# Nanobody contacts with a lipoate-protein ligase

Target, lipoate-protein ligase from the TACK group: MSKTGFSIHKARKGLIKCRVEYDPSRKIILKVDITGDFFLYPEDSLSVLMDRLKGVSIDRNEIAKVIRDVFNEYKVSHPGIEIDDFVKVIYESTLGEVDA

Starting nanobody, numbered sequentially rather than by an antibody scheme: QVQLQESGGGLVQAGGSLRLSCAASGSSVSRYTMGWYRQAPGKLRELVAAINRSGATIYADSVKGRFTISRDNAKNTVYLQMNSLKAEDTAVYYCNALDTSTFPPRAYWGQGTQVTVSS

Folding the sequences together gives this model.
């Protein structure tokens, strides 16, 4: 059924903590919780990102595309954090002990 | 809930300095990303500087090298040191505390303090 993974990633000006609930058989993200200590503006853009990641394929390029789309749409400022920092922590949260 | 009170604003000549203070009560500044915003007449409120819980700082490009944000946890106060002031720095300056422990994040604002830079 669903699995949950957790990862922590240190970026240049922040710490990103991520928990992902995912379906390993369909290889899709079901829920993403992102917390930590980093700069992201406007502040509510993180909630939009977490919502937009629901149903997304567990694939680095697909995850990156969703993040770029949200950040472009909401003109997100993310000083000290790169899009790849989010991609890494989200993707690594989908790596289980047993391959899906 | 945290309550925020700004002070230190006023009239200053271009090239001068001011230090703004943001005294917090009801909760510790160390629990929040603390920030200074400003709003000039007819313009949107903009972020000037912020300091996160671990002490990392960011600045708007227009103030880099001139303004410094700092935090004194013992006094529960955040500061904005403003040097080499320019007419375009004239604005109401607001202190902000951002609580990221909730979804959506909760923001708390001070009442603002006026900074006026004369030529």
């Amino acid at each position: 059924m669903s699995k949950t993974g957790f990862s922590i990633h240190k970026a240049r000006k922040g710490l990103i903590k991520c928990r992902v609930e995912y379906d390993p058989s369909r290889k899709i993200i079901l829920k993403v919780d992102i917390t930590g200590d980093f700069f992201l503006y406007p502040e509510d853009s993180l909630s939009v990102l977490m919502d937009r990641l629901k149903g997304v394929s567990i694939d680095r390029n697909e995850i990156a595309k969703v993040i770029r789309d949200v950040f472009n749409e909401y003109k997100v400022s993310h000083p000290g954090i790169e899009i790849d920092d989010f991609v890494k922590v989200i993707y690594e949260s989908t790596l289980g002990e047993v391959d899906a | 809930q945290v309550q925020l009170q700004e002070s230190g604003g006023g009239l200053v000549q271009a090239g001068g300095s001011l230090r703004l203070s943001c005294a917090a009560s009801g909760s510790s500044v160390s629990r929040y990303t603390m920030g200074w915003y400003r709003q000039a007449p007819g313009k949107l409120r903009e972020l000037v500087a912020a300091i996160n819980r671990s002490g990392a700082t960011i600045y708007a490009d227009s103030v880099k090298g001139r303004f410094t944000i700092s935090r004194d946890n013992a006094k529960n106060t955040v500061y904005l040191q403003m040097n080499s002031l320019k007419a375009e720095d004239t604005a109401v300056y607001y202190c902000n505390a951002l609580d990221t422990s909730t979804f959506p994040p909760r923001a708390y604002w001070g009442q603002g303090t006026q900074v006026t830079v004369s030529s």

All structures and binding outcomes here are computed, not measured.

## The binding loops

Variant 1. Is predicted binding impaired by mutating serine 54 to glycine, alanine 56 to isoleucine, isoleucine 58 to leucine and threonine 100 to leucine? In the nanobody's CDR2, Ser54 hydrogen-bonds through its backbone to target Asp37, Ala56 grazes target Phe39, and Ile58 rests on target Phe39, Tyr41 and Pro79. In CDR3, Thr100 brushes target Gly36.

Result: Yes, severely, so the starting sequence remains the working design. Leu58 loses target Tyr41, while Ile56 reaches target Lys13 and Leu100 meets target Gly36 and Phe38. The added bulk may fit poorly, but the contacts reveal no single cause.

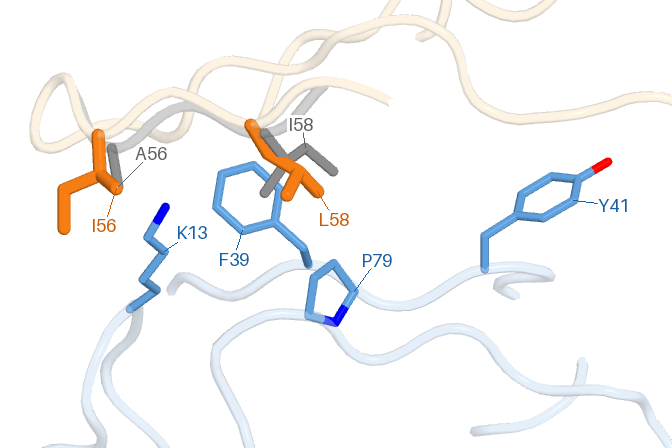
Isoleucine 58 to leucine and alanine 56 to isoleucine near target Lys13, Phe39, Tyr41 and Pro79, with old side chains gray, new ones orange and target residues blue. In every panel, a dashed line is a polar contact in that particular model; a bond that most other predictions lack is treated as absent in the text.

Variant 2. Would threonine 33 to isoleucine, leucine 98 to arginine and proline 104 to serine hurt the nanobody's modelled grip? Thr33 in CDR1 touches target Phe39. In CDR3, Leu98 lies against target Glu43 and Pro104 skims target Ser47.

Result: No, the predicted grip improves, and this becomes the working design. Arg98 forms a salt bridge with target Glu43, Ile33 leans on target Asp37, and Ser104 makes no lasting contact. The backbones of nanobody Thr100 and Thr102 now bond to target Thr35. Charge pairing and a better-seated CDR3 may both help.

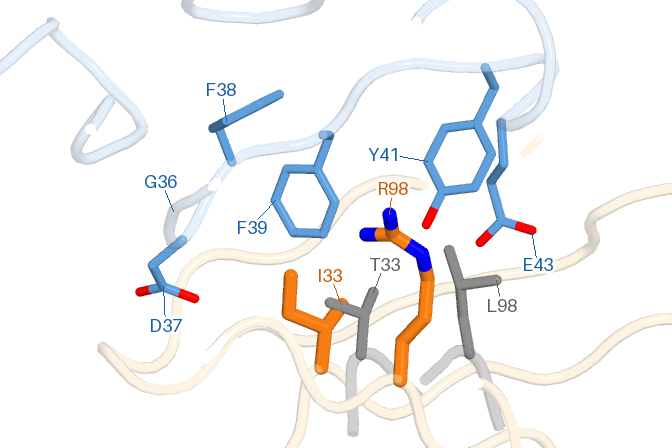
Threonine 33 to isoleucine and leucine 98 to arginine near target Asp37, Phe39 and Glu43.

## Around target Asp37 and Phe39

Variant 3. Do isoleucine 33 to tyrosine, alanine 50 to glycine and arginine 98 to serine leave the target more firmly bound in the model? Ile33 touches target Asp37, Ala50 in CDR2 touches target Phe39, and Arg98 pairs with target Glu43.

Result: No, far less firmly, and no reliable bound arrangement emerges. Tyrosine may crowd the interface while the other mutations remove contacts, but this is conjecture.

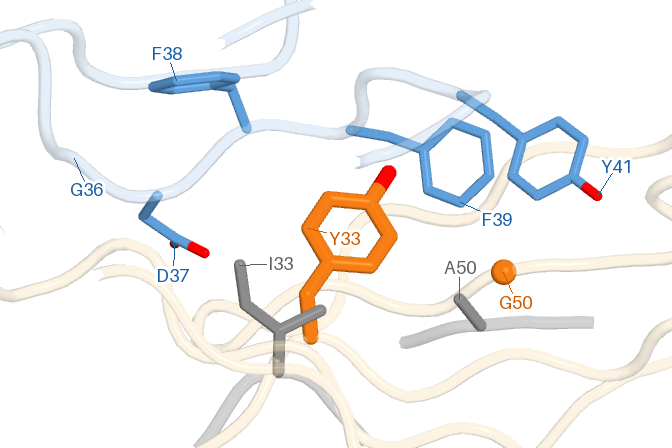
Isoleucine 33 to tyrosine and alanine 50 to glycine near target Asp37 and Phe39.

Variant 4. Would isoleucine 33 to tyrosine, arginine 53 to aspartate and threonine 102 to asparagine be preferred for engaging the target? Ile33 contacts target Asp37, Arg53 in CDR2 forms a salt bridge with it, and the Thr102 backbone bonds to target Thr35.

Result: No, the working design is predicted to bind far better. The variant has no dependable placement. Its Asp53 could repel target Asp37, although Tyr33 is again a suspect.

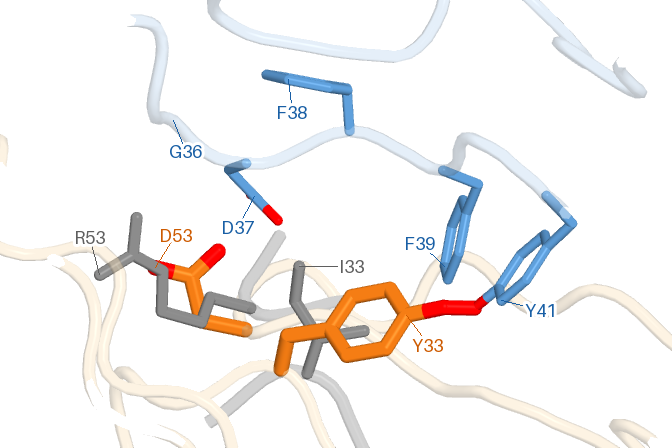
Isoleucine 33 to tyrosine and arginine 53 to aspartate near target Gly36, Asp37 and Phe39.

Variant 5. Is predicted binding worse with arginine 53 to tyrosine, threonine 57 to glutamate, asparagine 96 to isoleucine and phenylalanine 103 to proline? Arg53 pairs with target Asp37, and the backbone of Thr57 in CDR2 bonds to target Lys13. In CDR3, Asn96 has no regular partner, while Phe103 spreads across target Lys17 to Arg19 and Asp33 to Thr35.

Result: Yes, worse. Tyr53 gives up the salt bridge, Glu57 keeps the backbone bond, and Ile96 grazes target Glu43. Pro103 reaches only target Asp33 and Thr35, probably covering too little of these strands to replace an aromatic ring.

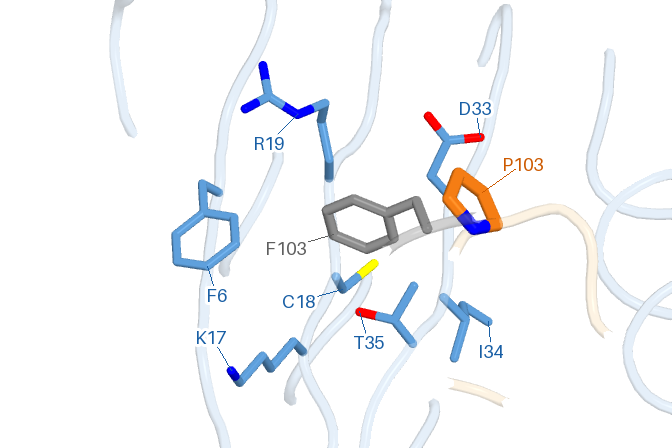
Phenylalanine 103 to proline beside target Lys17, Arg19, Asp33 and Thr35.

Variant 6. Is predicted binding impaired by asparagine 52 to threonine, serine 54 to threonine and arginine 98 to leucine? Asn52 in CDR2 bonds to target Asp37 and touches target Phe39. The Ser54 backbone also bonds to that aspartate, and Arg98 pairs with target Glu43.

Result: No, it is roughly preserved, and the working design stays. Leu98 has no stable contact, but Thr52 settles on target Phe38, and Thr54 adds hydrogen bonds to target Asp37 and the Lys13 backbone. These gains may offset the lost salt bridge, which appears not to be essential.

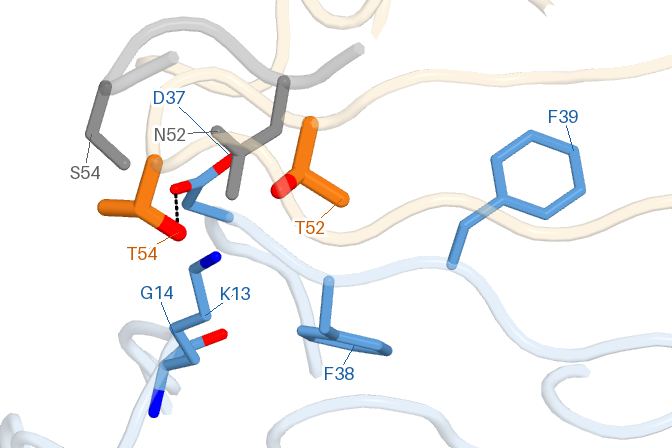
Asparagine 52 to threonine and serine 54 to threonine near target Lys13, Asp37 and Phe38.

Variant 7. Would valine 29 to isoleucine, isoleucine 58 to lysine and threonine 102 to glycine hurt the modelled grip? Val29 in CDR1 has no regular partner, Ile58 covers target Phe39, Tyr41 and Pro79, and the Thr102 backbone bonds to target Thr35.

Result: Yes, the predicted grip weakens greatly. Ile29 remains unengaged and Gly102 keeps the backbone bond. Lys58 bonds to target Ser77 but leaves target Phe39 and Pro79. A charge probably suits this hydrophobic patch poorly, and glycine may also loosen CDR3.

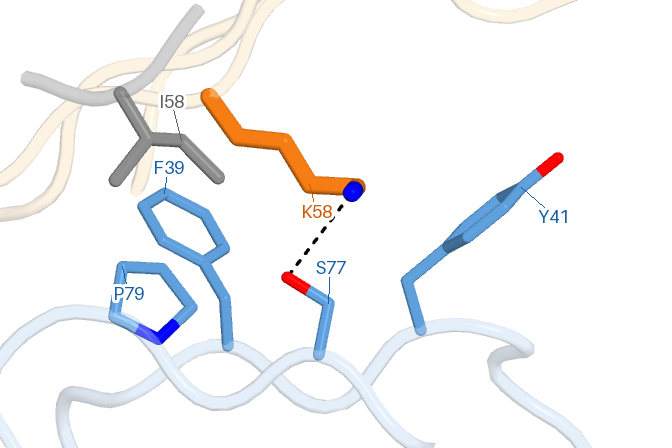
Isoleucine 58 to lysine near target Phe39, Tyr41, Ser77 and Pro79.

Variant 8. Do asparagine 52 to lysine, arginine 53 to threonine and threonine 102 to glycine leave the target more firmly bound in the model? Asn52 and Arg53 both engage target Asp37, and Thr102 bonds to target Thr35.

Result: No, much less firmly. Lys52 bonds to the backbone of target Lys13, but Thr53 disengages and Gly102 only skims the surface. Nanobody Ser54 also loses target Asp37, and nanobody Ile58 loses target Tyr41 and Pro79, suggesting that CDR2 has slipped.

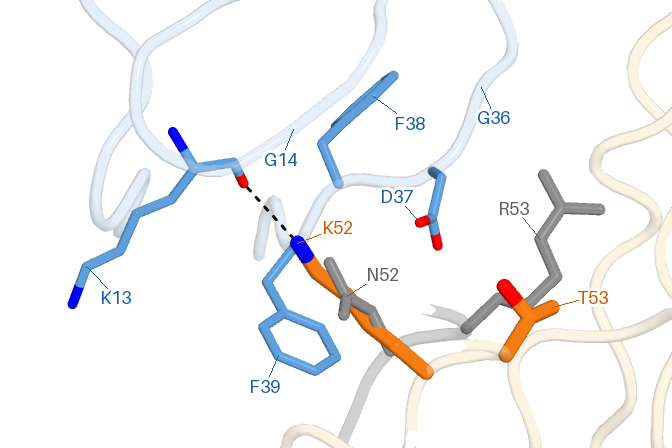
Asparagine 52 to lysine and arginine 53 to threonine near target Lys13, Asp37 and Phe39.

## The target's strands and adjoining loops

Variant 9. Would isoleucine 58 to lysine, arginine 98 to lysine and phenylalanine 103 to aspartate be preferred for engaging the target? Ile58 covers the target's Tyr41 patch, Arg98 pairs with target Glu43, and Phe103 lies across the strands bearing target Arg19 and Asp33.

Result: No, the working design is predicted to bind far better, and the model cannot place the variant with confidence. Putting charges at both hydrophobic contacts is a plausible cause.

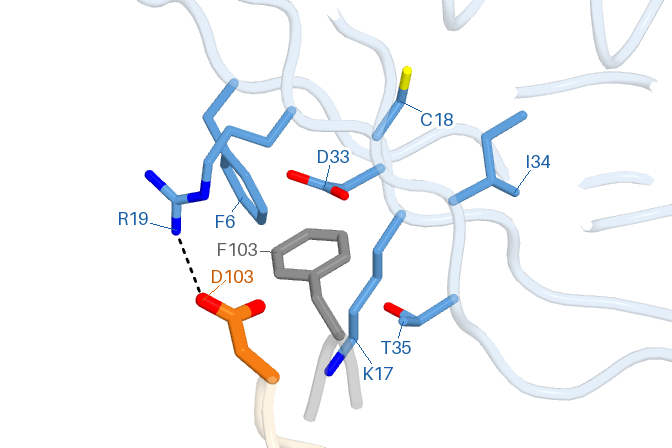
Phenylalanine 103 to aspartate near target Lys17, Arg19, Asp33 and Thr35.

Variant 10. Is predicted binding worse with isoleucine 33 to tyrosine, asparagine 52 to aspartate, serine 54 to leucine and arginine 98 to aspartate? Ile33, Asn52 and Ser54 all contact target Asp37, while Arg98 pairs with target Glu43.

Result: Yes, far worse, with no trustworthy complex. The new aspartates may repel target Asp37 and Glu43, and the bulk of Tyr33 could contribute.

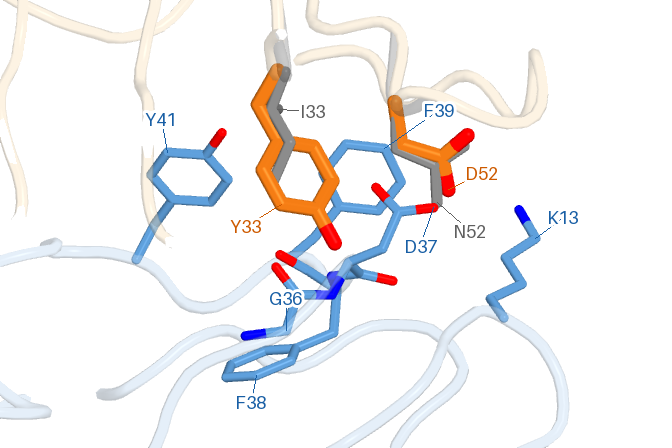
Isoleucine 33 to tyrosine and asparagine 52 to aspartate, laid onto the working design's pose near target Asp37 and Phe39.

Variant 11. Is predicted binding impaired by asparagine 52 to serine, serine 54 to threonine and arginine 98 to lysine? Asn52 and Ser54 hydrogen-bond to target Asp37, and Arg98 pairs with target Glu43.

Result: Yes, impaired. Ser52 touches only target Phe39, Thr54 keeps just its backbone bond, and Lys98 forms no salt bridge despite its charge. Unlike in variant 6, the mutated CDR2 residues gain nothing that might compensate.

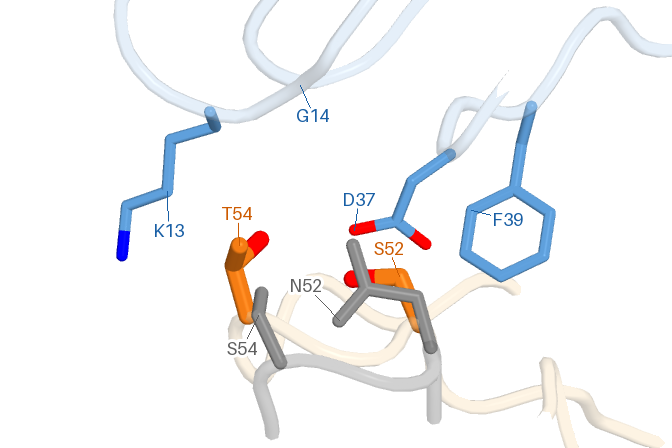
Asparagine 52 to serine and serine 54 to threonine near target Lys13, Asp37 and Phe39.

Variant 12. Would asparagine 52 to isoleucine, isoleucine 58 to methionine and phenylalanine 103 to arginine hurt the modelled grip? Asn52 bonds to target Asp37, Ile58 covers the target's Tyr41 patch, and Phe103 spans the target's strands.

Result: Yes, the predicted loss is large. Ile52 cannot keep the side-chain bond, and Met58 trades target Tyr41 for Lys13. Arg103 pairs with target Asp33 but sits near the positive target Arg19 and Lys31. Repulsion and lost packing probably outweigh the new salt bridge.

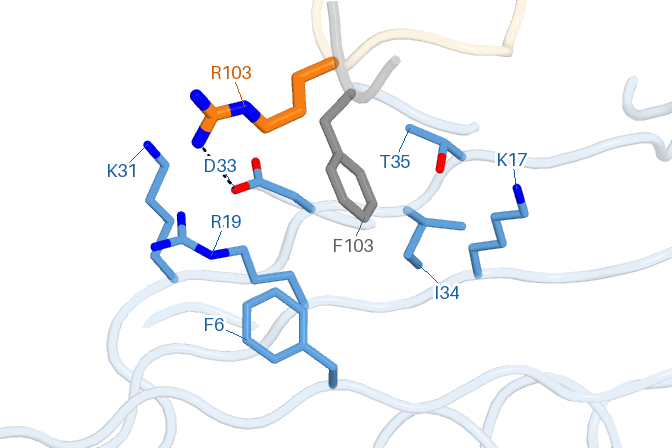
Phenylalanine 103 to arginine near target Arg19, Lys31 and Asp33.

Variant 13. Do alanine 50 to arginine, alanine 56 to leucine and threonine 57 to leucine leave the target more firmly bound in the model? Ala50 touches target Phe39, Ala56 grazes it, and the Thr57 backbone bonds to target Lys13.

Result: No, less firmly. Leu56 meets target Phe39 and Pro79, while Leu57 loses contact. Arg50 pairs with target Glu43, but nanobody Tyr37 loses its hydrogen bond there and nanobody Arg98 its packing. The new arginine may be displacing existing partners.

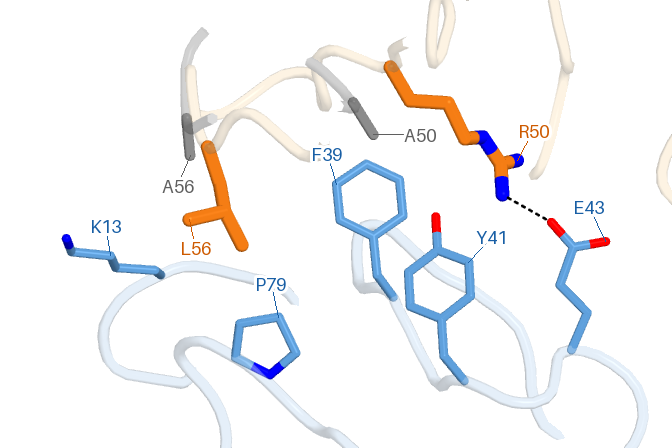
Alanine 50 to arginine and alanine 56 to leucine near target Phe39, Glu43 and Pro79.

Variant 14. Would serine 54 to histidine, threonine 57 to isoleucine, isoleucine 58 to leucine and phenylalanine 103 to tyrosine be preferred for engaging the target? The Ser54 and Thr57 backbones bond to target Asp37 and Lys13 respectively. Ile58 covers the target's Tyr41 patch, and Phe103 spans its strands.

Result: Yes, this variant is predicted to bind better and becomes the working design. His54 adds a bond to target Asp37 and touches target Lys10, Lys13 and Gly14. Ile57 only brushes the surface, while Leu58 and Tyr103 preserve their predecessors' contacts. Extending CDR2's contacts while keeping both hydrophobic anchors may explain the gain.

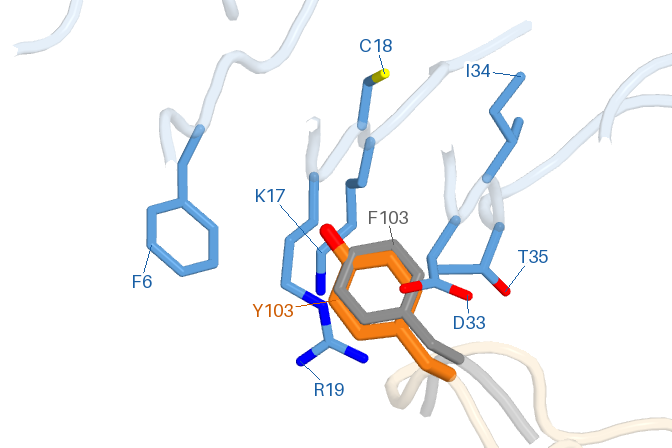
Phenylalanine 103 to tyrosine beside target Lys17, Arg19, Asp33 and Thr35.

Variant 15. Is predicted binding worse with asparagine 52 to threonine, histidine 54 to serine and tyrosine 103 to phenylalanine? Asn52 bonds to target Asp37 and the Lys13 backbone, His54 engages both residues, and Tyr103 covers the target's strands.

Result: No, it is better, and this becomes the working design. Thr52 rests on target Phe38, Ser54 keeps the bonds to target Asp37, and Phe103 also reaches target Phe6. Smaller CDR2 side chains may seat more snugly. With positions 54 and 103 restored, the advance over variant 2 lies in Thr52, Ile57 and Leu58 as a group.

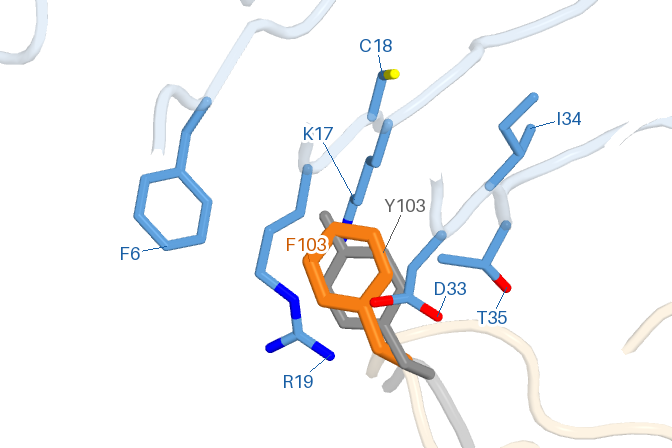
Tyrosine 103 to phenylalanine near target Phe6, Lys17, Arg19 and Thr35.

## The surfaces around target Tyr41 and Gly36

Variant 16. Is predicted binding impaired by alanine 50 to leucine, glycine 55 to aspartate and leucine 58 to glutamate? In CDR2, Ala50 touches target Phe39, Gly55 skims target Lys13, and Leu58 rests on target Tyr41, Ser77 and Pro79.

Result: Yes, impaired. The Asp55 backbone bonds to target Lys13, and Glu58 bonds to target Ser77 but leaves target Pro79. Leu50 touches target Phe39, which nanobody Ile33 loses. Crowding and a charge on the hydrophobic patch are both plausible costs.

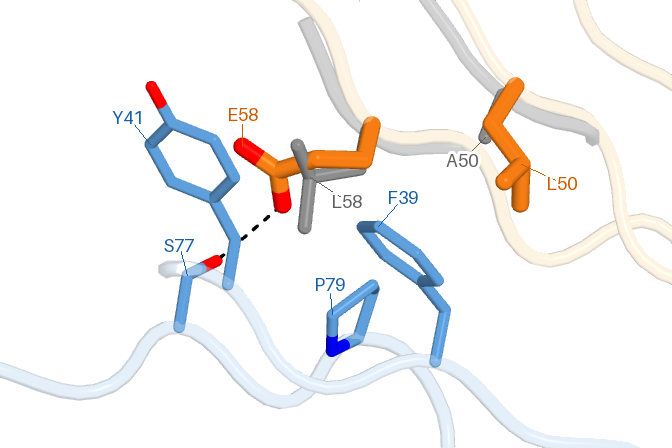
Leucine 58 to glutamate and alanine 50 to leucine near target Phe39, Tyr41, Ser77 and Pro79.

Variant 17. Would alanine 50 to glutamate, arginine 53 to serine and threonine 100 to arginine hurt the modelled grip? Ala50 touches target Phe39, Arg53 lies against target Asp37, and Thr100 bonds to target Thr35 and Gly36.

Result: Yes, the predicted grip weakens greatly. Ser53 bonds to target Asp37, and Arg100 adds backbone partners and a salt bridge to target Glu43, which nanobody Tyr37 loses. Glu50 puts a charge against target Phe39, a possible penalty, but the contacts explain little of so large a drop.

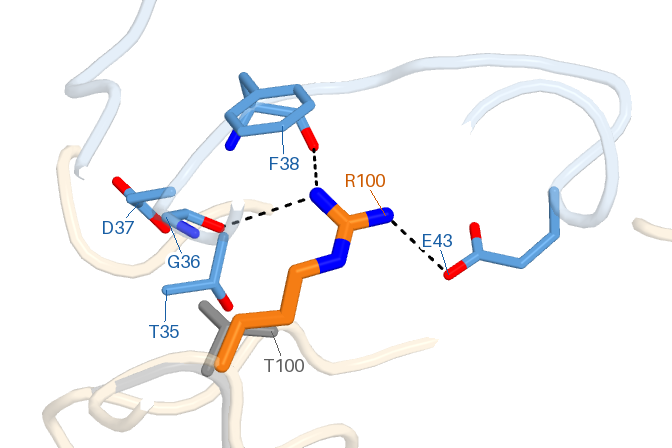
Threonine 100 to arginine near target Gly36, Phe38 and Glu43.

Variant 18. Do serine 54 to glutamine, threonine 100 to leucine and phenylalanine 103 to arginine leave the target more firmly bound in the model? Ser54 bonds to target Asp37, Thr100 bonds to target Thr35 and Gly36, and Phe103 spans the target's strands.

Result: No, far less firmly. Gln54 redirects its side-chain bond to target Gly14, Leu100 loses target Thr35, and Arg103 again pairs with target Asp33 near target Arg19 and Lys31. Nanobody Ser101 and Thr102 lose their backbone bonds, suggesting that CDR3 is unseated.

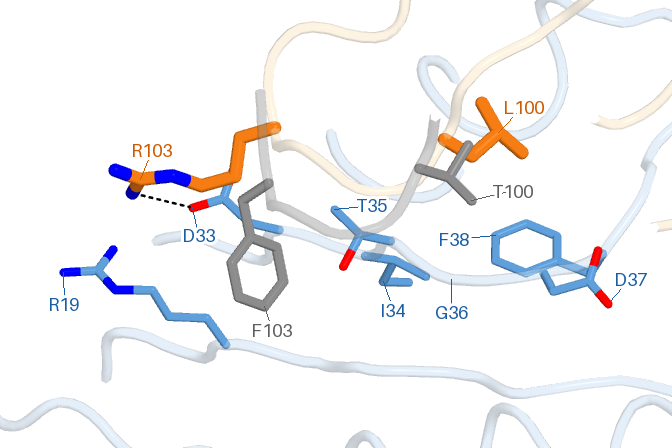
Phenylalanine 103 to arginine and threonine 100 to leucine near target Arg19, Asp33, Thr35 and Gly36.

## The whole interface

Variant 15 is the best overall, with a confidently modelled interface and far better predicted binding than the start. It carries Ile33, Thr52, Ile57, Leu58, Arg98 and Ser104.

Its sequence: QVQLQESGGGLVQAGGSLRLSCAASGSSVSRYIMGWYRQAPGKLRELVAAITRSGAILYADSVKGRFTISRDNAKNTVYLQMNSLKAEDTAVYYCNARDTSTFSPRAYWGQGTQVTVSS

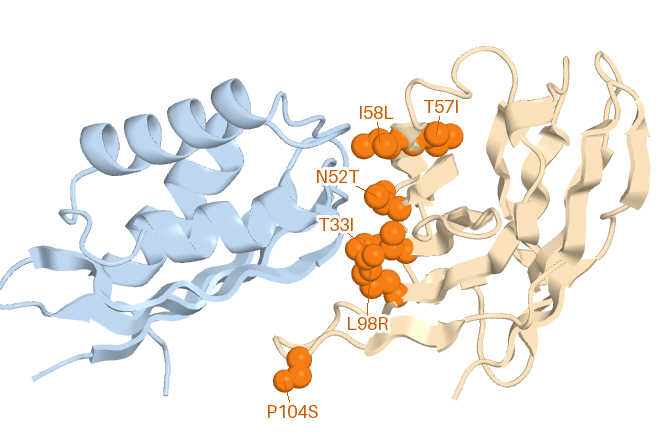
The final complex, with the target pale blue, the nanobody pale orange and side chains that differ from the start as orange spheres.

Because the mutations come in groups, each position's preference is an inference. The predictions favor an aromatic ring at nanobody position 103 across the target's strands, and leucine or isoleucine at 58 against target Tyr41 and Pro79. Around target Phe39, they favor nanobody Ile33, framework Leu47 and a small Ala50.

For polar contacts, they favor nanobody Arg53 and a hydrogen-bonding residue at 54 beside target Asp37, with a compact Thr52 on target Phe38. Target Glu43 is met by framework Tyr37 and the nanobody's helpful but replaceable Arg98. Nanobody Thr100, Ser101 and Thr102 hold CDR3 to target Lys17, Thr35 and Gly36, largely through backbone bonds.

The predictions disfavor charges at nanobody positions 58 and 103, acids facing target Asp37 or Glu43, tyrosine at 33, glycine at 102, and bulk at 50, 56 or 100. They also weigh against adding a salt bridge at the expense of existing packing and hydrogen bonds.